Biochemist: The target is a cell surface hydrolase from Lactobacillales: MAQAAKRAGVTKTIVEADVSENGKVTFHGIVKKDDINPIILVNYRNNRDGNEAKLTRYSKNVMLGLKKRYGISEVNLVGHSMGNMSIMYYIINEADNLRLPQVVKVVDIAGHFNGIKGMNEPANVQLNKDGTPTKKSATYQSLERIRQVKNLDKIQFLNLYGDINNQSDGRVSNTSSQSLRSLVSEKAKSYREVKFTGKKAQHSQLHENSQVDRVLIEFLWKK

The starting binder is a nanobody, numbered sequentially along its chain: QVQLVETGGGLVQPGGSLRLSCTASGFDFDEVSMNWVRQAPGKGLEWLSSISPHRGSTMYADSVKGRFTISRDNAKNTLYLQMNSLQPDDTAVYFCARSDITGSGVQFKYWGQGTQVTVSS

In silico complex, binder last:
């Protein structure tokens, strides 16, 4: 994704941010004052277990660092799979915090907003007409607080998910990814979702899919 | 070892009130969302309410909104549920549960043994 954006000419700058298990952030690379649309690749050392406070603290510390080190006042967020949980809890807990950069656009790739089938998604789940799941997982219930966020109406959402011809990306059911609509679309500035099909629509392949990259670049950086 | 212990259940007349407590140990209570869940006789689990560690943000199921109040005291590692205007269909075993965030999302891995609430007309 980042290299595809660089080849398209929308950015010249990619910086890495490493987040330790205790939440300390180390930036690798330089964002110059005049750089256009820098990309920050965030690496979480603790990517296996967490709680709401840890996920929020990790993301908040990156955002504070971006503002303090680089003067960044606005951010777009891109997540894949578990990264979407970090984004959602950051928005729930910190999007109304005026001391942090304003979240403007969010791209959720392969999100499991109602859980994963065979694990924590309820059996035989469908979507109601309004997009809510017919049975809510603990994941969906925990995310419903996003509707309390005042600044949600300033955020544009793009929901990208795959279907390998079985109503899933091989790990996440389409109903679980599509549950984002009922969480955000009534209050969000805008909401759009795009389904991808074929072998490269598989869960792990989505973040290296060139058609996904094209839609993502158009959403984030093009008019 | 993670431990959750519910107390405060009992028999109450319709329209009455009870306050449930859940004492937690073995983890950083102030870092996690906590939940109340109930199971009525012969029925499945019903989530009732959650309270976040961040700013104490709360959510309620429609069935209890306006009647039940969730709260927490992080200094005492204790979760509370104030239940008002109780009705016979509130009769259930009430559990507290910790939210865990895993690669699959949110799970309730750790539960208490529950406390019985009976609302008898």
């Amino acid at each position: 994704m980042a290299q595809a954006a660089k080849r398209a000419g929308v950015t010249k700058t990619i910086v890495e941010a490493d987040v330790s298990e205790n939440g300390k952030v180390t930036f690798h690379g330089i964002v110059k004052k005049d750089d256009i649309n820098p990309i920050i690749l965030v690496n979480y050392r603790n990517n296996r277990d967490g709680n709401e406070a840890k996920l929020t603290r990790y993301s908040k510390n990156v955002m504070l660092g971006l503002k303090k080190r680089y003067g960044i006042s606005e951010v777009n967020l891109v997540g894949h799979s578990m990264g979407n949980m970090s984004i959602m809890y950051y928005i729930i807990n910190e999007a109304d915090n005026l001391r942090l950069p304003q979240v403007v656009k969010v791209v959720d790739i392969a999100g499991h907003f109602n859980g994963i089938k065979g694990m924590n998604e309820p059996a035989n789940v469908q979507l109601n007409k309004d997009g809510t799941p017919t049975k809510k997982s603990a994941t969906y219930q925990s995310l419903e607080r996003i509707r309390q966020v005042k600044n949600l109406d300033k955020i544009q959402f793009l929901n990208l998910y795959g279907d390998i011809n079985n109503q899933s990306d091989g790990r996440v059911s389409n109903t679980s990814s599509q549950s984002l609509r009922s969480l955000v679309s009534e209050k969000a500035k805008s909401y759009r979702e795009v389904k991808f099909t074929g072998k490269k629509a598989q869960h792990s392949q989505l973040h290296e899919n060139s058609q996904v990259d094209r839609v993502l670049i158009e959403f984030l950086w093009k008019k | 070892q993670v431990q959750l212990v519910e107390t405060g259940g009992g028999l109450v007349q319709p329209g009455g009130s009870l306050r449930l407590s859940c004492t937690a140990s073995g983890f950083d209570f102030d870092e996690v969302s906590m939940n109340w869940v109930r199971q009525a006789p012969g029925k499945g689990l019903e989530w009732l309410s959650s309270i976040s560690p961040h700013r104490g943000s709360t959510m309620y199921a429609d069935s209890v909104k306006g009647r039940f109040t969730i709260s927490r005291d992080n200094a005492k590692n204790t979760l509370y549920l104030q239940m008002n205007s109780l009705q016979p269909d509130d009769t259930a075993v009430y559990f507290c549960a910790r939210s865990d965030i895993t690669g699959s999302g949110v799970q309730f891995k750790y539960w208490g043994q529950g406390t019985q609430v009976t609302v008898s007309s």

Structural biologist: All structures and binding effects here are computed predictions, not measurements.

Biochemist: Following V32Y in CDR1, how does the binder compare with the starting design?

Structural biologist: It is predicted to bind better. Valine and tyrosine both rest against target N51, so the larger ring may simply cover that surface more fully. The V32Y variant becomes the working design.

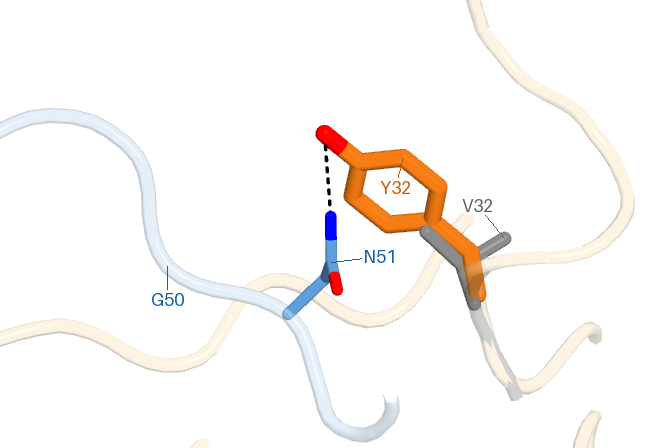
V32Y beside target G50 and N51, with the old side chain gray, the new one orange and target residues blue. The close-ups each come from a single predicted structure, whose polar contacts are dashed; the text follows the consensus of the predictions, so the two can differ.

Biochemist: How does the H54K substitution in CDR2 alter the interaction?

Structural biologist: The modelled interaction is diminished. Histidine lies against target N93 and hydrogen-bonds to its backbone, whereas the flexible lysine finds no lasting partner. Binder S57 also loses its hydrogen bond to target Q148. H54 stays.

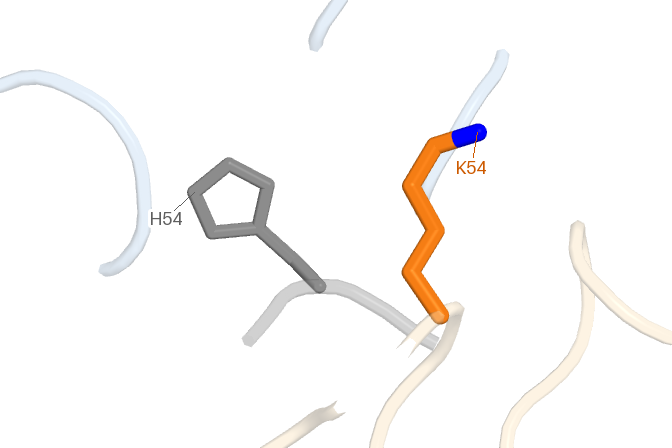
H54K, with the previous binder laid onto the new pose and no target residue near enough to draw.

Biochemist: Is S104T in CDR3 harmful or helpful to the complex?

Structural biologist: Neither; the prediction is roughly neutral. Both residues touch target I116 and M119 and bond through their backbone to target N120. The extra methyl brings no new partner, and binder V106 loses its backbone bond to target N120. Serine is retained.

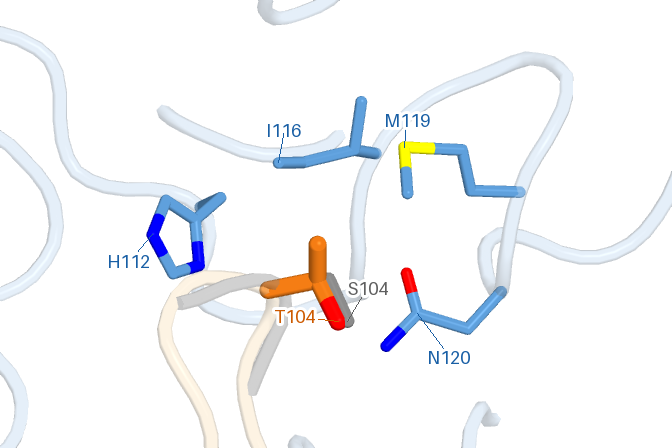
S104T among target H112, I116, M119 and N120.

Biochemist: Does S33Y in CDR1, together with M59H in CDR2, represent an improvement?

Structural biologist: No, a large predicted regression. Binder S33 normally hydrogen-bonds to target E52, and binder M59 lies along target E144 and R145. The variant cannot be placed reliably, so its contacts are unknown and neither substitution takes the blame alone. Both are dropped.

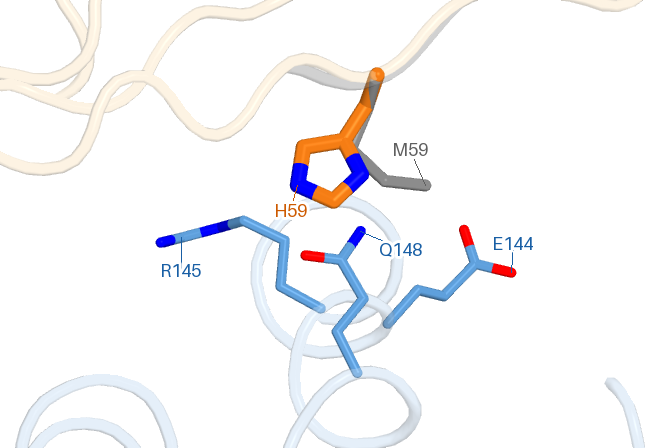
M59H near target E144, R145 and Q148, with the variant laid onto the earlier design's pose.

Biochemist: With G105S and V106I in CDR3, does the binder hold on as well as before?

Structural biologist: No, it is expected to hold far less well. In the working design, G105 only grazes the target, while V106 sits against target A138 and T139 and makes backbone hydrogen bonds to target N120 and T139. This stretch may lack room for larger residues or need glycine's flexibility, but there is no dependable pose to check. Neither is kept.

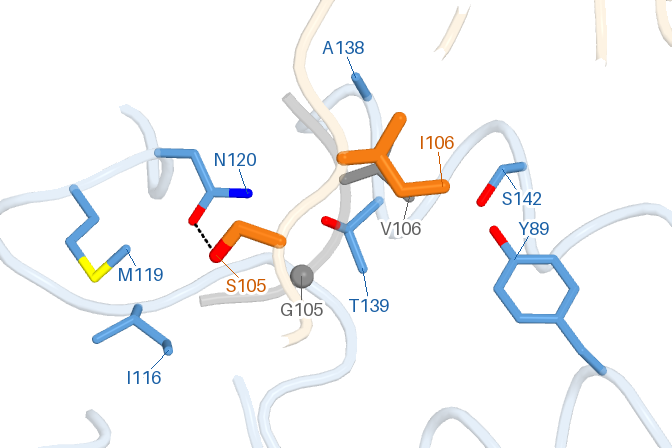
G105S and V106I near target Y89, N120, A138 and T139.

Biochemist: Does combining Y32S in CDR1 with M59Q in CDR2 change the binder's hold?

Structural biologist: Yes, the computed hold is greatly reduced. This step replaces both the ring against target N51 and the methionine against target E144 and R145. Lost packing is a plausible cause, though the pose is uncertain and the two effects cannot be separated. The working design stands.

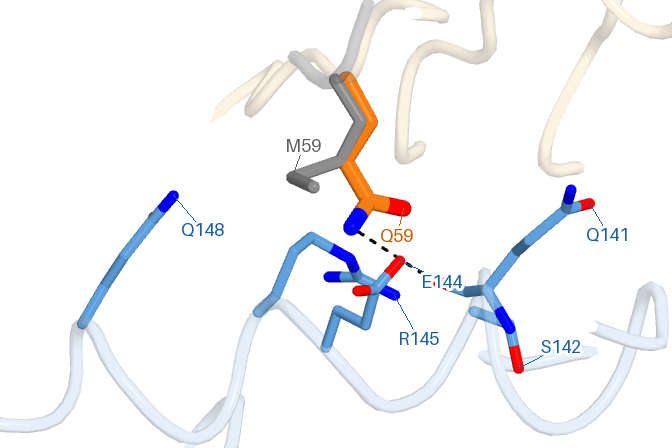
M59Q beside target Q141, E144, R145 and Q148.

Biochemist: Following E31F in CDR1 and P53L in CDR2, how does binding compare?

Structural biologist: It is predicted to be far worse. Binder E31 forms a salt bridge with target R57 and a hydrogen bond with target N51, neither of which a phenylalanine side chain can supply. Binder P53 rests on target E52 and may also shape its own loop. No trustworthy pose emerges, and the pair is set aside.

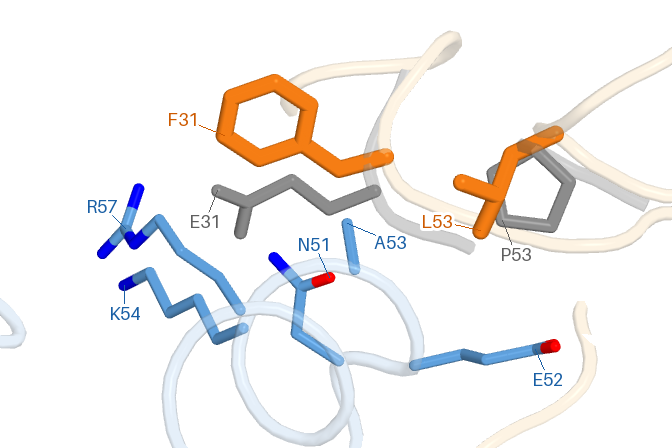
E31F and P53L near target N51, E52, A53 and R57.

Biochemist: What does S57Y in CDR2 do to the interaction?

Structural biologist: It weakens it in the prediction. Tyrosine keeps a hydrogen bond to target Q148, as serine has, and adds packing against target R145 and Q148. These contacts do not explain the decline, and they show that touching more of the target need not help. S57 remains.

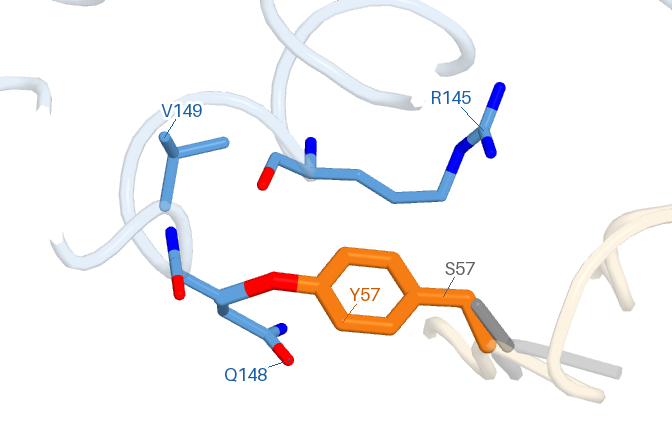
S57Y beside target R145, Q148 and V149.

Biochemist: Are G103P and S104A, together in CDR3, harmful or helpful?

Structural biologist: Helpful, according to the prediction. Proline preserves glycine's backbone hydrogen bond to target H112 and adds contact with target R48 and M82. Alanine, like serine, touches target I116 and M119 and bonds through its backbone to target N120, so those contacts need no hydroxyl. Binder K109 also gains a salt bridge to target D49.

Proline may stiffen the loop in a useful shape, but the credit belongs to the pair. Both enter the working design.

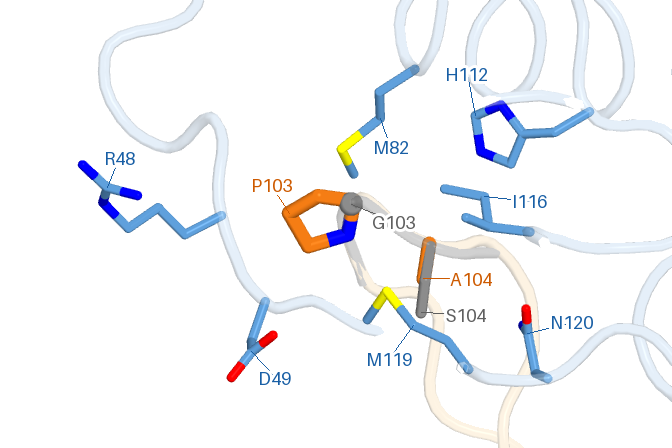
G103P and S104A among target R48, M82, H112, I116, M119 and N120.

Biochemist: Is E31V in CDR1 an improvement on that design?

Structural biologist: No, a predicted regression. Valine touches target N51 and A53, but the salt bridge to target R57 disappears, along with the hydrogen bond to target N51 and the backbone pairing with target A53. Nonpolar contact seems a poor replacement at this polar patch, so E31 stays.

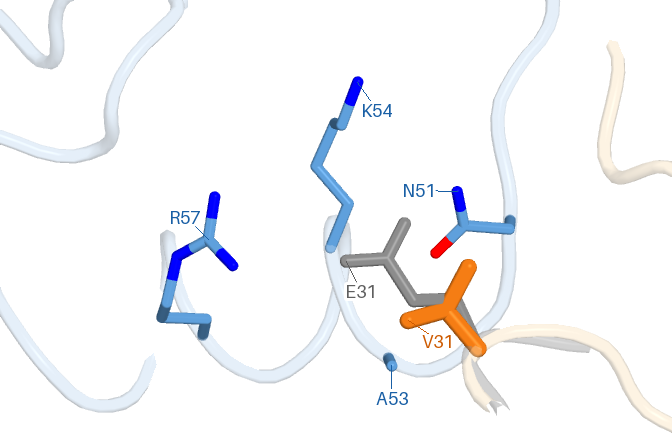
E31V near target N51, A53, K54 and R57.

Biochemist: With M59E in CDR2, does the binder hold on as well as before?

Structural biologist: No, its modelled hold is far weaker. Glutamate lies along target E144 and R145 as methionine does, and even adds hydrogen bonds to target Q148 and the backbone of target R145. However, it brings a negative charge close to target E144, and that repulsion probably outweighs the new bonds. Methionine is kept.

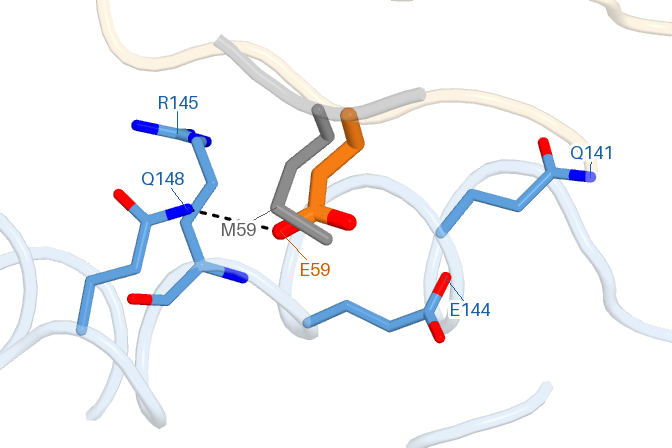
M59E beside target Q141, E144, R145 and Q148.

Biochemist: Does pairing S57Y in CDR2 with Q107T in CDR3 affect the hold?

Structural biologist: Yes, the predicted hold falls sharply. Here tyrosine leans on target R145 and gives up serine's hydrogen bond to target Q148. Binder Q107 only brushes target M119 and N120, and threonine only the latter. These modest changes do not account for so large a drop. Neither substitution is carried forward.

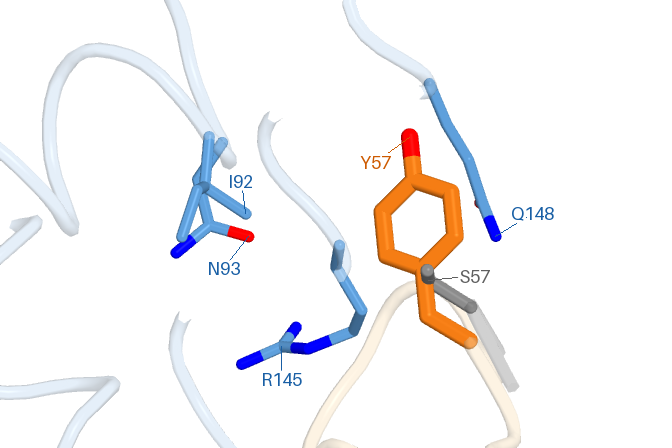
S57Y near target I92, N93, R145 and Q148.

Biochemist: Following P53G and S57Y, both in CDR2, how does the binder compare with the working design?

Structural biologist: It is computed to bind worse. Glycine loses proline's contact with target E52, and tyrosine again trades the bond to target Q148 for packing against target R145. Binder R55 now touches target N93, but binder E31 loses its backbone bond to target A53, binder S33 its bond to target E52, and binder M59 its contact with target R145. Such scattered changes suggest that the loops shift. The pair is discarded.

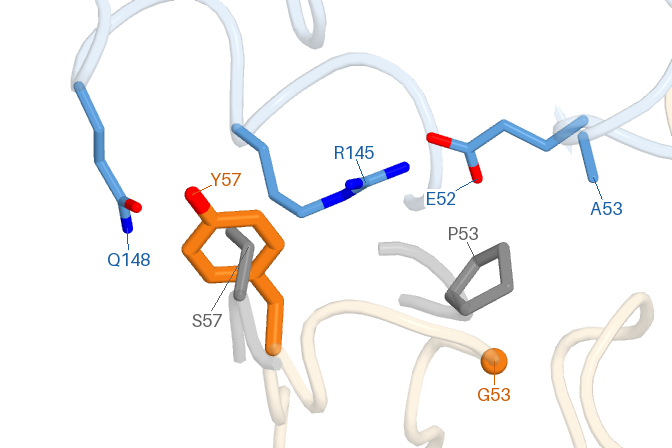
P53G and S57Y with target E52, A53, R145 and Q148.

Biochemist: How does S57D alter the interaction?

Structural biologist: It leaves the predicted binding about the same. Aspartate exchanges the hydrogen bond to target Q148 for contact with target R145, though no salt bridge appears. That bond therefore seems dispensable, and the position may tolerate small residues better than a bulky ring. Serine stays.

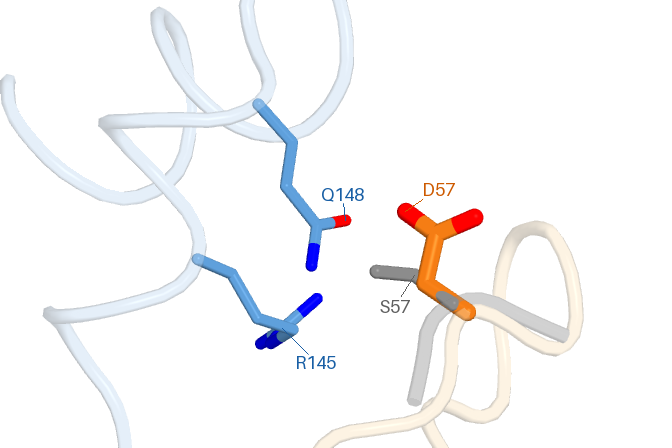
S57D beside target R145 and Q148.

Biochemist: Is M59T harmful or helpful?

Structural biologist: Neither; it is modelled as roughly neutral. Threonine keeps the contact with target R145 and loses the one with target E144, while binder S52 gains a hydrogen bond to target R145. Methionine's length appears unnecessary, which supports charge as glutamate's problem here. The working design keeps M59.

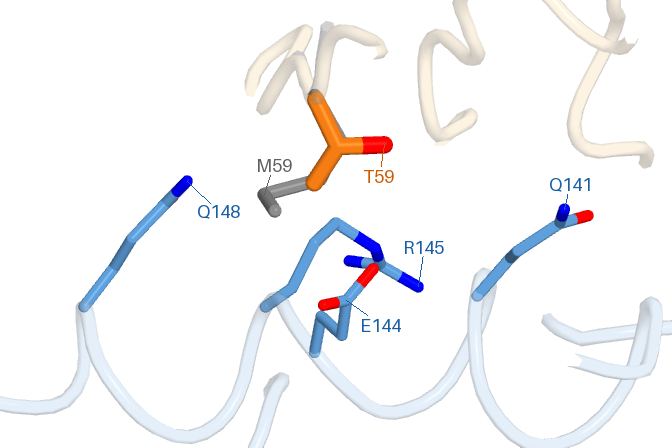
M59T near target Q141, E144, R145 and Q148.

Biochemist: Does I101Y in CDR3 represent an improvement?

Structural biologist: Yes, a predicted improvement. Tyrosine retains the backbone pairing with target G50 and the packing against target E52 and Y89. It gives up isoleucine's contacts with target N51 and L55 but hydrogen-bonds to target R145, so a ring with a polar tip seems to suit this partly charged surface.

Nearby, binder S33 and T102 gain backbone bonds to target E52 and Y89 respectively, and binder D100 meets target G50. In exchange, binder P103 leaves target R48, binder A104 leaves target M119, and binder V106 loses its bond to target N120. I101Y is adopted.

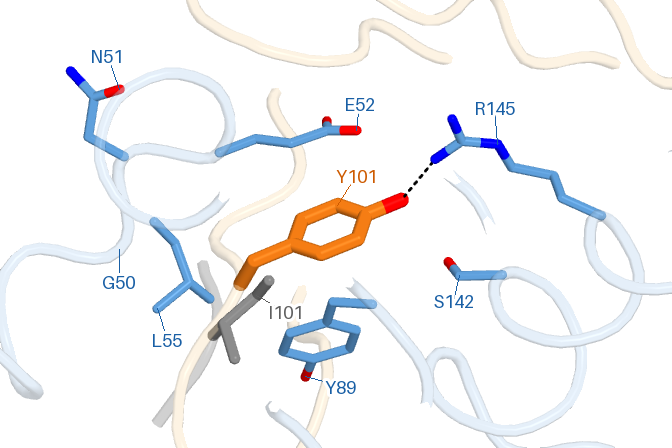
I101Y among target G50, E52, Y89 and R145.

Biochemist: Which design is best overall?

Structural biologist: The one carrying V32Y, I101Y, G103P and S104A. It is predicted to bind far better than the start, with a confidently modelled interface: QVQLVETGGGLVQPGGSLRLSCTASGFDFDEYSMNWVRQAPGKGLEWLSSISPHRGSTMYADSVKGRFTISRDNAKNTLYLQMNSLQPDDTAVYFCARSDYTPAGVQFKYWGQGTQVTVSS

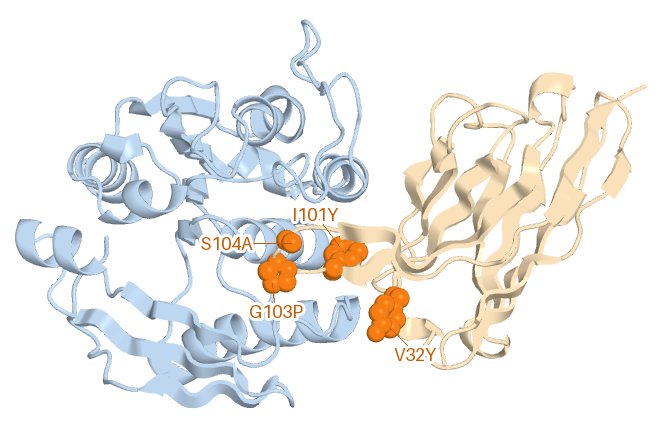
The whole final complex, with the target pale blue, the binder pale orange and side chains that differ from the start as orange spheres.

Biochemist: What does this target want from a binder?

Structural biologist: The predictions favor a CDR3 whose backbone hydrogen-bonds to target G50, Y89, H112, N120 and T139. That loop does best with tyrosine at 101 reaching target R145, the proline and alanine pair at 103 and 104, and compact G105 and V106. In CDR1, they favor an acid at 31 facing target R57, an aromatic ring at 32 against target N51, and keeping S33 bonded to target E52.

In CDR2, the preferred set is P53, histidine over lysine at 54, a small residue at 57, and methionine or threonine at 59. Binder W47 and F108 add aromatic packing against target Q141 and A138, though neither is varied.

The predictions argue against a negative charge beside target E144, a nonpolar residue at binder position 31, tyrosine at 57, and enlarging 105 and 106 together.